Biochemist: How does an antibody grip a surface where small hydrophobic groups and an aromatic ring lie among hydroxyls, amides and charges? That is the problem at this site on a diacylglycerol kinase catalytic domain-containing transcriptional regulator from Bacilli.

The target sequence is: MERARVIYNPTSGKELIKRNLADILTILEKAGYEASAYATTSVPYSATNEARRAGQAGFDLVVAAGGDGTINEVVNGLAPLEKRPKMAIIPGGTTNDYARALKIPRDSVKAAAEVIFKKPDDKYGCR

The starting antibody Fv is: VH: QVQLQESGPGLVKPSQTLSLTCSFSGFSVSTSDINPGWIRQPSGKGLEWLAYILDDDKKHYNPSLKSRLTISKDTSKNQVSLKITSVTAADTAVYFCARANKKGFDYWGQGTLVTVSS VL: DIQMTQSTSSLSASVGDRVTITCRASQRIFNALAWYQQKPGKAVKLLIYYASKLESGVPSRFSGSGSGTDYTLTISSLQQEDFATYFCQQLVNDIATFGQGTKLEIK

Here is the predicted structure of the unmutated complex.
């Protein structure tokens, strides 16, 4: 079973992500993931370091859930990795952000492609 | 308007406990995503991080010094304190208070010199 | 345990020069790096975070770059007020580690 790690800012969007965390995890489980969550802390680079740790631990999907700062931190954590998990984004904001997460496929890392990822698709040698 | 000001003893004898206090103005030590802490610099040398307190009151210490360090926060006085037990000459340094945010240590005090001498 | 090395302890330069200060980590730190400026008798100042992002209020002549284990701070046109000691710091975990510092002096 593929593993997903939701990295979220618990205060983002007037706590919208925090209040909907159970639903987010349920959606991921219905999509076939063993899902878990990490609430970011005030430690410097909290989301960046957890994203890196999740990628190094072999998670298949990392979900950045929050505002632009949290999303950017997760991208920073995944970008330097040789073997990167797929990335999905749940923006902290309007009621529609939640529905967008429902449609994120395994290759949703494209949503973060503009940031630092200059590499070709990570399909080298995989087939 | 953010200001951090260290207060310390100046001179401490070996084997005693060094106690430092940092007073904050322009923000509360309870502010979300702000981690008050301490960094020191021996004369002519680099910076050494000692400790900080997270906004949920969890304490993080430099592992090499952890057994000798105690950091505490007093929200009513808007202060953070550090104690270092069993001091030696190696603890002679300028001591800075600073606050960490999500980017790093964004505001620092000007530092206070502490000399450990007989 | 991650060690941060600034191999150059002192660097001489003139106003207007382009200056590069380097920092090397003992293992990959994944851009979790900050740069600080220290002047005698002054509060230390955060310049760069996430390896390349400029802190608010810092002049645009300062920039950061690098990846993996090798990182640089660049001052594109040195000003009189830029003579100081510069420190890098890793932030890969909840333990902060600083480089030894590079002192930038007037030539």
């Amino acid at each position: 079973m593929e593993r997903a790690r939701v990295i979220y800012n618990p205060t983002s969007g007037k706590e919208l992500i925090k209040r909907n965390l159970a639903d987010i995890l349920t959606i991921l489980e219905k999509a076939g993931y063993e899902a878990s969550a990490y609430a970011t802390t005030s430690v410097p680079y909290s989301a960046t370091n957890e994203a890196r740790r999740a990628g190094q631990a072999g998670f298949d999907l990392v979900v950045a859930a929050g505002g632009d700062g949290t999303i950017n931190e997760v991208v920073n954590g995944l970008a330097p990795l040789e073997k990167r998990p797929k990335m999905a984004i749940i923006p902290g904001g309007t009621t529609n952000d939640y529905a967008r997460a429902l449609k994120i496929p395994r290759d949703s890392v494209k949503a973060a492609a503009e940031v630092i990822f200059k590499k070709p698709d990570d399909k080298y040698g995989c087939r | 308007q953010v200001q951090l000001q260290e207060s310390g003893p100046g001179l401490v004898k070996p084997s005693q406990t060094l106690s430092l206090t940092c007073s904050f103005s322009g923000f509360s030590v309870s502010t979300s995503d702000i981690n008050p802490g301490w960094i020191r610099q021996p004369s002519g040398k680099g910076l050494e991080w000692l400790a900080y307190i997270l906004d949920d009151d969890k304490k993080h210490y430099n592992p090499s010094l952890k057994s000798r360090l105690t950091i505490s926060k007093d929200t009513s006085k808007n202060q953070v304190s550090l104690k270092i037990t069993s001091v030696t000459a190696a603890d002679t340094a300028v001591y800075f208070c600073a606050r960490a945010n999500k980017k790093g240590f964004d505001y620092w005090g000007q530092g206070t010199l502490v000399t450990v001498s007989s | 345990d991650i060690q941060m090395t600034q191999s150059t302890s002192s660097l001489s330069a003139s106003v207007g020069d382009r200056v590069t200060i380097t920092c090397r980590a003992s293992q990959r730190i994944f851009n979790a790096l900050a740069w600080y400026q220290q002047k005698p008798g002054k509060a230390v100042k955060l310049l760069i975070y996430y390896a390349s992002k400029l802190e608010s209020g810092v002049p645009s002549r300062f920039s950061g770059s690098g990846s993996g284990t090798d990182y640089t701070l660049t001052i594109s046109s040195l000003q009189q007020e830029d003579f100081a000691t510069y420190f890098c710091q890793q932030l890969v975990n909840d333990i902060a580690t600083f480089g030894q510092g590079t002192k930038l002096e007037i030539k």

Structural biologist: The structures are modelled and the binding effects predicted from them, with nothing measured. Numbering runs sequentially along each chain, without an antibody scheme. At the start, the heavy chain meets the target loop from Ser42 to Tyr45, while the light chain shares that loop and reaches the neighbouring helices.

Biochemist: What do light-chain L91F and V92Y do together?

Structural biologist: Predicted binding is improved, and this candidate becomes the incumbent, the design that further edits build on. In CDR-L3, Phe91 keeps leucine's packing against target Pro44 and Tyr45. Valine 92 offers only backbone hydrogen bonds, whereas Tyr92 also lies against target Arg52 and bonds to it through its side chain. Salt bridges appear from heavy-chain Lys102 to target Glu73 and from light-chain Arg28 to target Glu82. Either edit, or both, could be responsible.

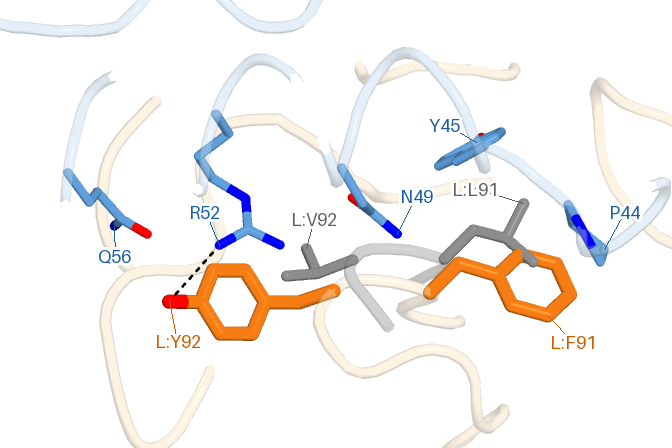
Light-chain L91F and V92Y near target Pro44, Tyr45 and Arg52, with old side chains gray, new ones orange and target residues blue. Here and below, any dashes link polar atoms that lie close in one sampled model; some don't hold up in repeat predictions, and the text doesn't count them.

Biochemist: And heavy-chain L54F?

Structural biologist: A large predicted loss. Leu54, in CDR-H2, rests against target Val43, and with phenylalanine no reliable binding arrangement emerges. A rigid ring may not fit where the branched leucine does.

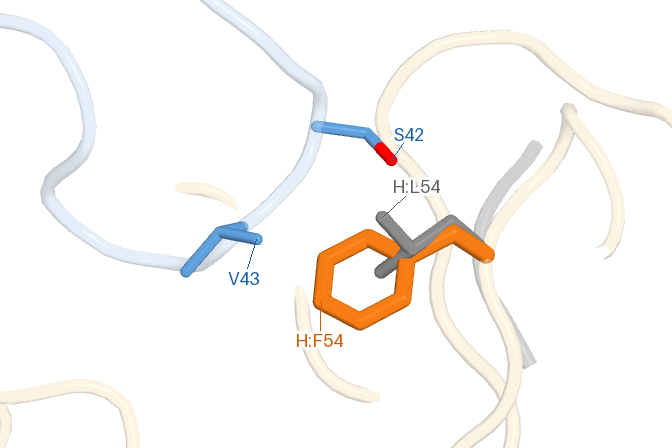
Heavy-chain L54F, overlaid on the incumbent's pose beside target Ser42 and Val43.

Biochemist: What about light-chain L33I with F91Y?

Structural biologist: This is a much poorer predicted binder, with no dependable pose. Leu33, in CDR-L1, only grazes target Tyr45, while Phe91 sits against Pro44 and Tyr45. Burying an added hydroxyl there could be costly, but isoleucine might also disturb its own loop.

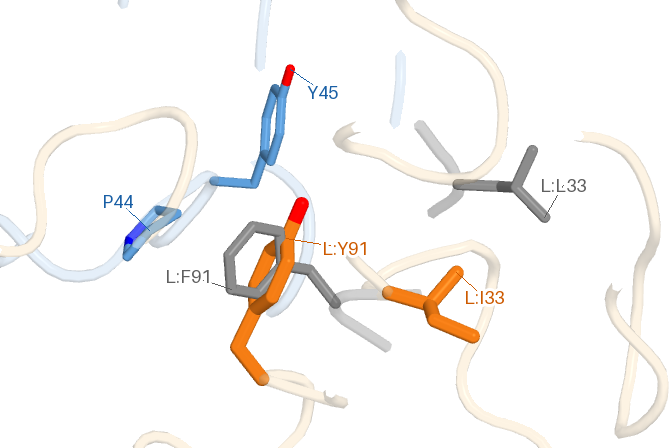
Light-chain F91Y and L33I with target Pro44 and Tyr45.

Biochemist: How does heavy-chain N101Y fare with light-chain R28Y?

Structural biologist: Predicted binding is reduced. Position 101, in CDR-H3, hardly reaches target Pro44 with either side chain. In CDR-L1, Tyr28 gives up arginine's salt bridge to target Glu82 and finds no lasting partner. The bridge from heavy-chain Lys102 to target Glu73 also goes, so lost charge pairing is a plausible cause.

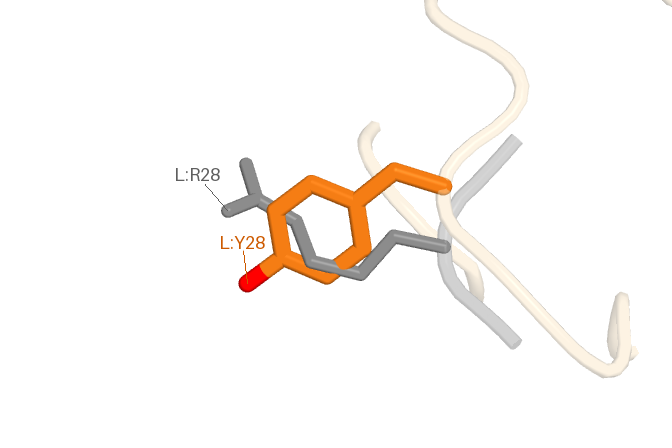
Light-chain R28Y, with the old binder overlaid on the new pose and no target residue near enough to draw.

Biochemist: Light-chain N31T and Y92E?

Structural biologist: Predicted binding is sharply reduced, and the antibody cannot be placed with confidence. Asn31, in CDR-L1, merely brushes target Pro80. Glutamate might seem a natural partner for target Arg52, but it removes the ring lying against that arginine. That may matter more than charge, although the two edits are not separated.

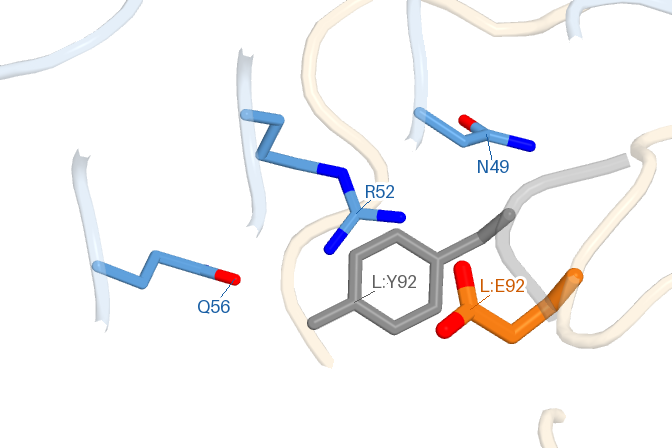
Light-chain Y92E, superimposed on the incumbent's pose near target Asn49, Arg52 and Gln56.

Biochemist: What happens with heavy-chain N35L?

Structural biologist: It gives a predicted loss. Asn35, in CDR-H1, hydrogen-bonds to both the backbone and side chain of target Ser42. Leucine touches Ser42 and Val43 but cannot make those bonds, and heavy-chain Asp55 loses its own bonds to Ser42 as well. This serine seems to prefer polar partners.

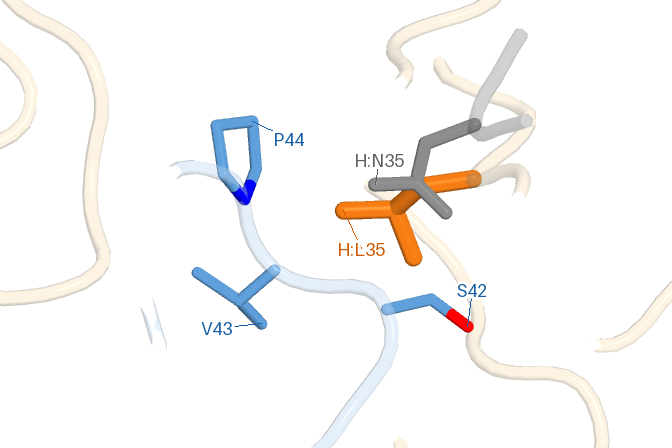
Heavy-chain N35L beside target Ser42, Val43 and Pro44.

Biochemist: Suppose heavy-chain N35L comes with light-chain A32V.

Structural biologist: Predicted binding is essentially unchanged, so the incumbent stays. The hydrogen bonds to target Ser42 vanish again, while Val32, in CDR-L1, contacts target Tyr45 as alanine does. Some heavy-chain packing appears too, including Leu54 against target Thr41. Since N35L alone is a predicted loss, valine appears to offset it.

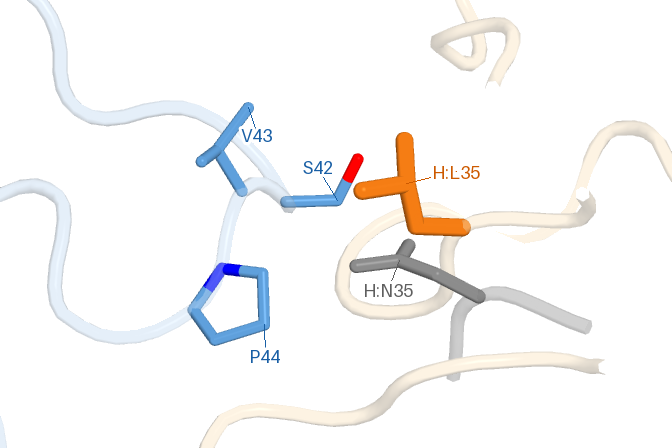
Heavy-chain N35L in the paired candidate, with target Ser42, Val43 and Pro44.

Biochemist: And heavy-chain D33G with light-chain Y92L?

Structural biologist: A far poorer predicted binder, lacking a trustworthy pose. Asp33, in CDR-H1, has little contact with target Ser42, but glycine could loosen the antibody loop. Leucine at 92 offers target Arg52 neither a ring nor a hydroxyl. Either change could account for the result.

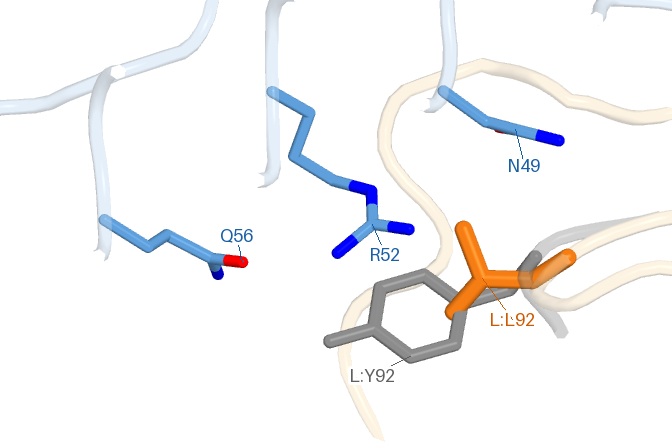
Light-chain Y92L near target Asn49, Arg52 and Gln56.

Biochemist: What of heavy-chain N35H and D55Q?

Structural biologist: The predicted loss is large, and the complex has no convincing arrangement. Asn35 and CDR-H2's Asp55 both hydrogen-bond to target Ser42 in the incumbent. Their replacements are polar but bigger, which suggests that reach and geometry matter as well as polarity.

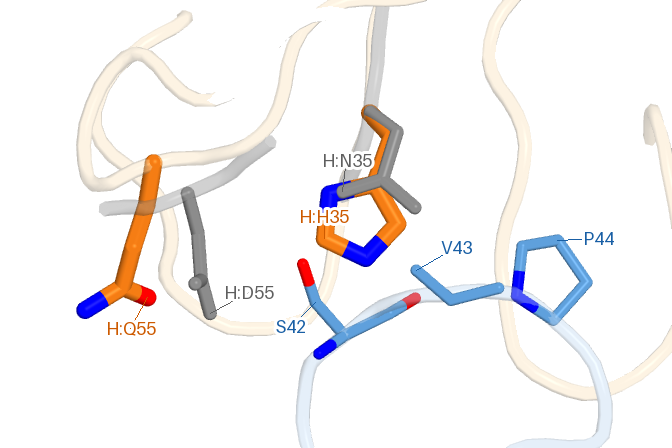
Heavy-chain N35H and D55Q, laid over the incumbent's pose by target Ser42, Val43 and Pro44.

Biochemist: How about heavy-chain L54F with light-chain Y49F?

Structural biologist: Predicted binding is greatly reduced, again without a settled pose. Light-chain Tyr49 is a framework residue that only skims target Tyr45. Replacing Leu54 beside target Val43 gives a large predicted loss by itself, so this says little about Y49F except that it provides no rescue.

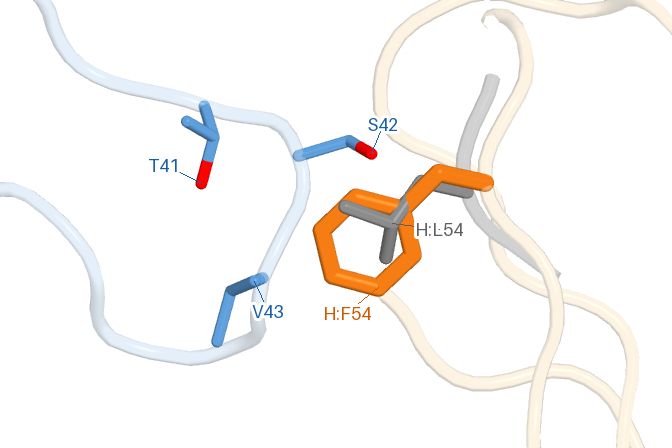
Heavy-chain L54F, placed on the incumbent's pose near target Thr41, Ser42 and Val43.

Biochemist: Light-chain Y50W?

Structural biologist: That candidate is a poorer predicted binder. Tyr50, in CDR-L2, lies against target Thr48 and Asn76 and hydrogen-bonds to the Asn76 backbone. Tryptophan keeps the packing and extends it to target Tyr45, but loses that bond. The bridge from light-chain Arg28 to target Glu82 also disappears. Extra ring surface apparently does not repay those polar contacts.

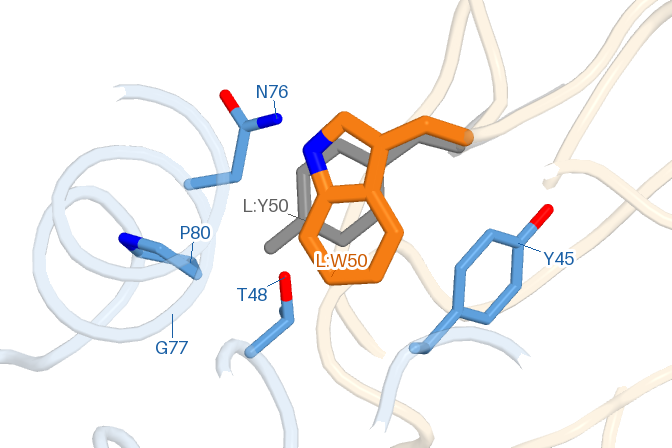
Light-chain Y50W among target Tyr45, Thr48 and Asn76.

Biochemist: What does heavy-chain A100W do?

Structural biologist: It brings a large predicted loss. Ala100, in CDR-H3, sits just within reach of target Pro44, and the tryptophan version cannot be positioned reliably. A sparse contact need not mean spare room, and the bulky indole probably crowds the target or the antibody's own loops.

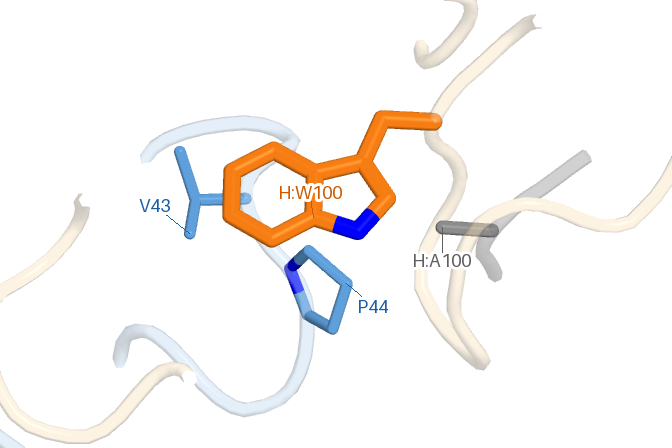
Heavy-chain A100W beside target Val43 and Pro44.

Biochemist: And light-chain A32V alone?

Structural biologist: A predicted gain, making this the incumbent, with light-chain Phe91 and Tyr92 retained. Both alanine and valine touch target Tyr45, and a few packing contacts elsewhere drop away, so the contacts alone do not explain it. Valine's extra methyl groups may fit more snugly against the ring, this time with the bonds to target Ser42 intact.

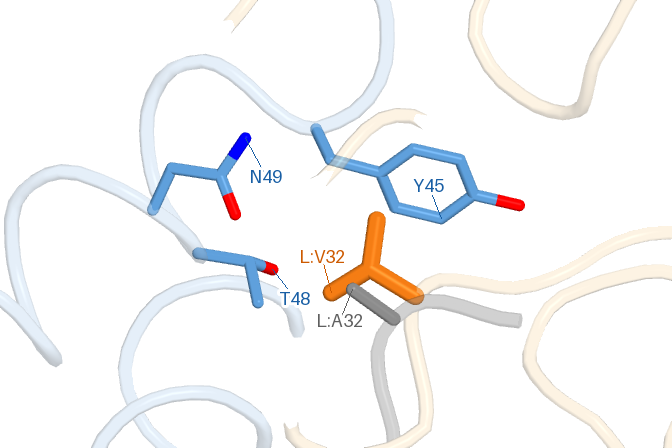
Light-chain A32V with target Tyr45, Thr48 and Asn49.

Biochemist: What about light-chain F91L, restoring the starting residue?

Structural biologist: Predicted binding is reduced. Either residue contacts target Pro44 and Tyr45 and bonds through its backbone to Asn49, so no missing partner explains the difference. This comparison does isolate a contribution from Phe91, perhaps because its flat face better matches the proline and tyrosine rings.

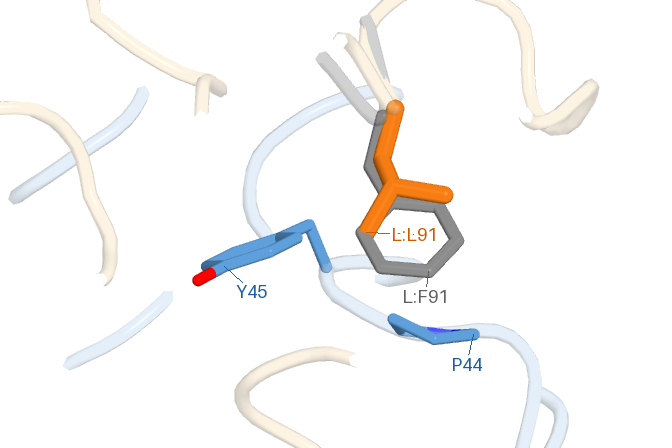
Light-chain F91L against target Pro44 and Tyr45.

Biochemist: And light-chain F91M with D94S?

Structural biologist: A much poorer predicted binder, whose pose is unresolved. Methionine replaces the ring at 91 with a flexible chain, while serine shortens CDR-L3's Asp94, which touches target Val43, and removes its charge. Their effects cannot be disentangled.

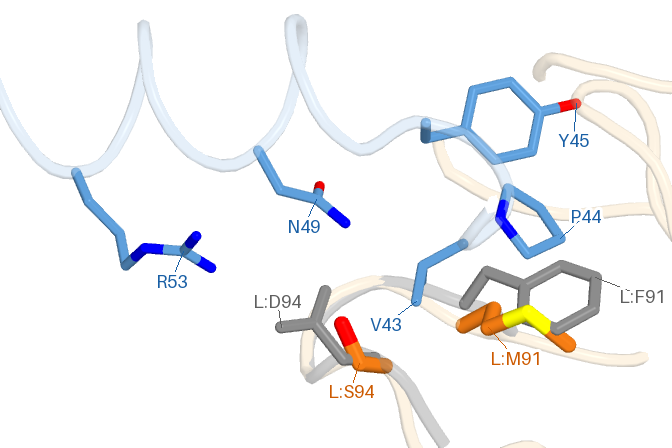
Light-chain F91M and D94S, overlaid on the incumbent's pose near target Val43, Pro44 and Tyr45.

Biochemist: Which design comes out best overall?

Structural biologist: The one carrying light-chain A32V, L91F and V92Y, with the heavy chain unaltered. It is a far better predicted binder than the start, though confidence in its modelled interface is moderate.

Its sequence is: VH: QVQLQESGPGLVKPSQTLSLTCSFSGFSVSTSDINPGWIRQPSGKGLEWLAYILDDDKKHYNPSLKSRLTISKDTSKNQVSLKITSVTAADTAVYFCARANKKGFDYWGQGTLVTVSS VL: DIQMTQSTSSLSASVGDRVTITCRASQRIFNVLAWYQQKPGKAVKLLIYYASKLESGVPSRFSGSGSGTDYTLTISSLQQEDFATYFCQQFYNDIATFGQGTKLEIK

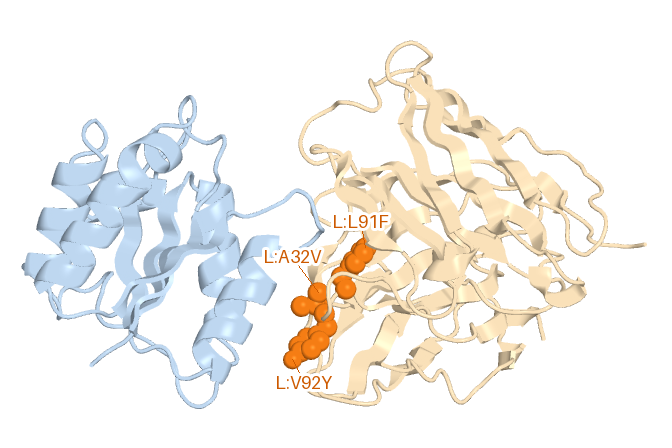
The whole final complex, with the target pale blue, the binder pale orange and side chains differing from the start as orange spheres.

Biochemist: So what does this target want from a binder?

Structural biologist: The predictions favor close hydrophobic packing around target Pro44 and Tyr45, supplied by light-chain Phe91 and Val32. They favor light-chain Tyr50, whose hydroxyl reaches the target's Asn76 backbone, and designs with light-chain Tyr92 against target Arg52, although that position is never edited alone. On the heavy chain, compact polar Asn35 and Asp55 suit target Ser42, aliphatic Leu54 suits Val43, and positively charged Lys102 pairs with Glu73.

They argue against bulky rings at heavy-chain 54 and 100, tryptophan at light-chain 50, and exchanging the hydrogen bonds to target Ser42 for hydrophobic contact.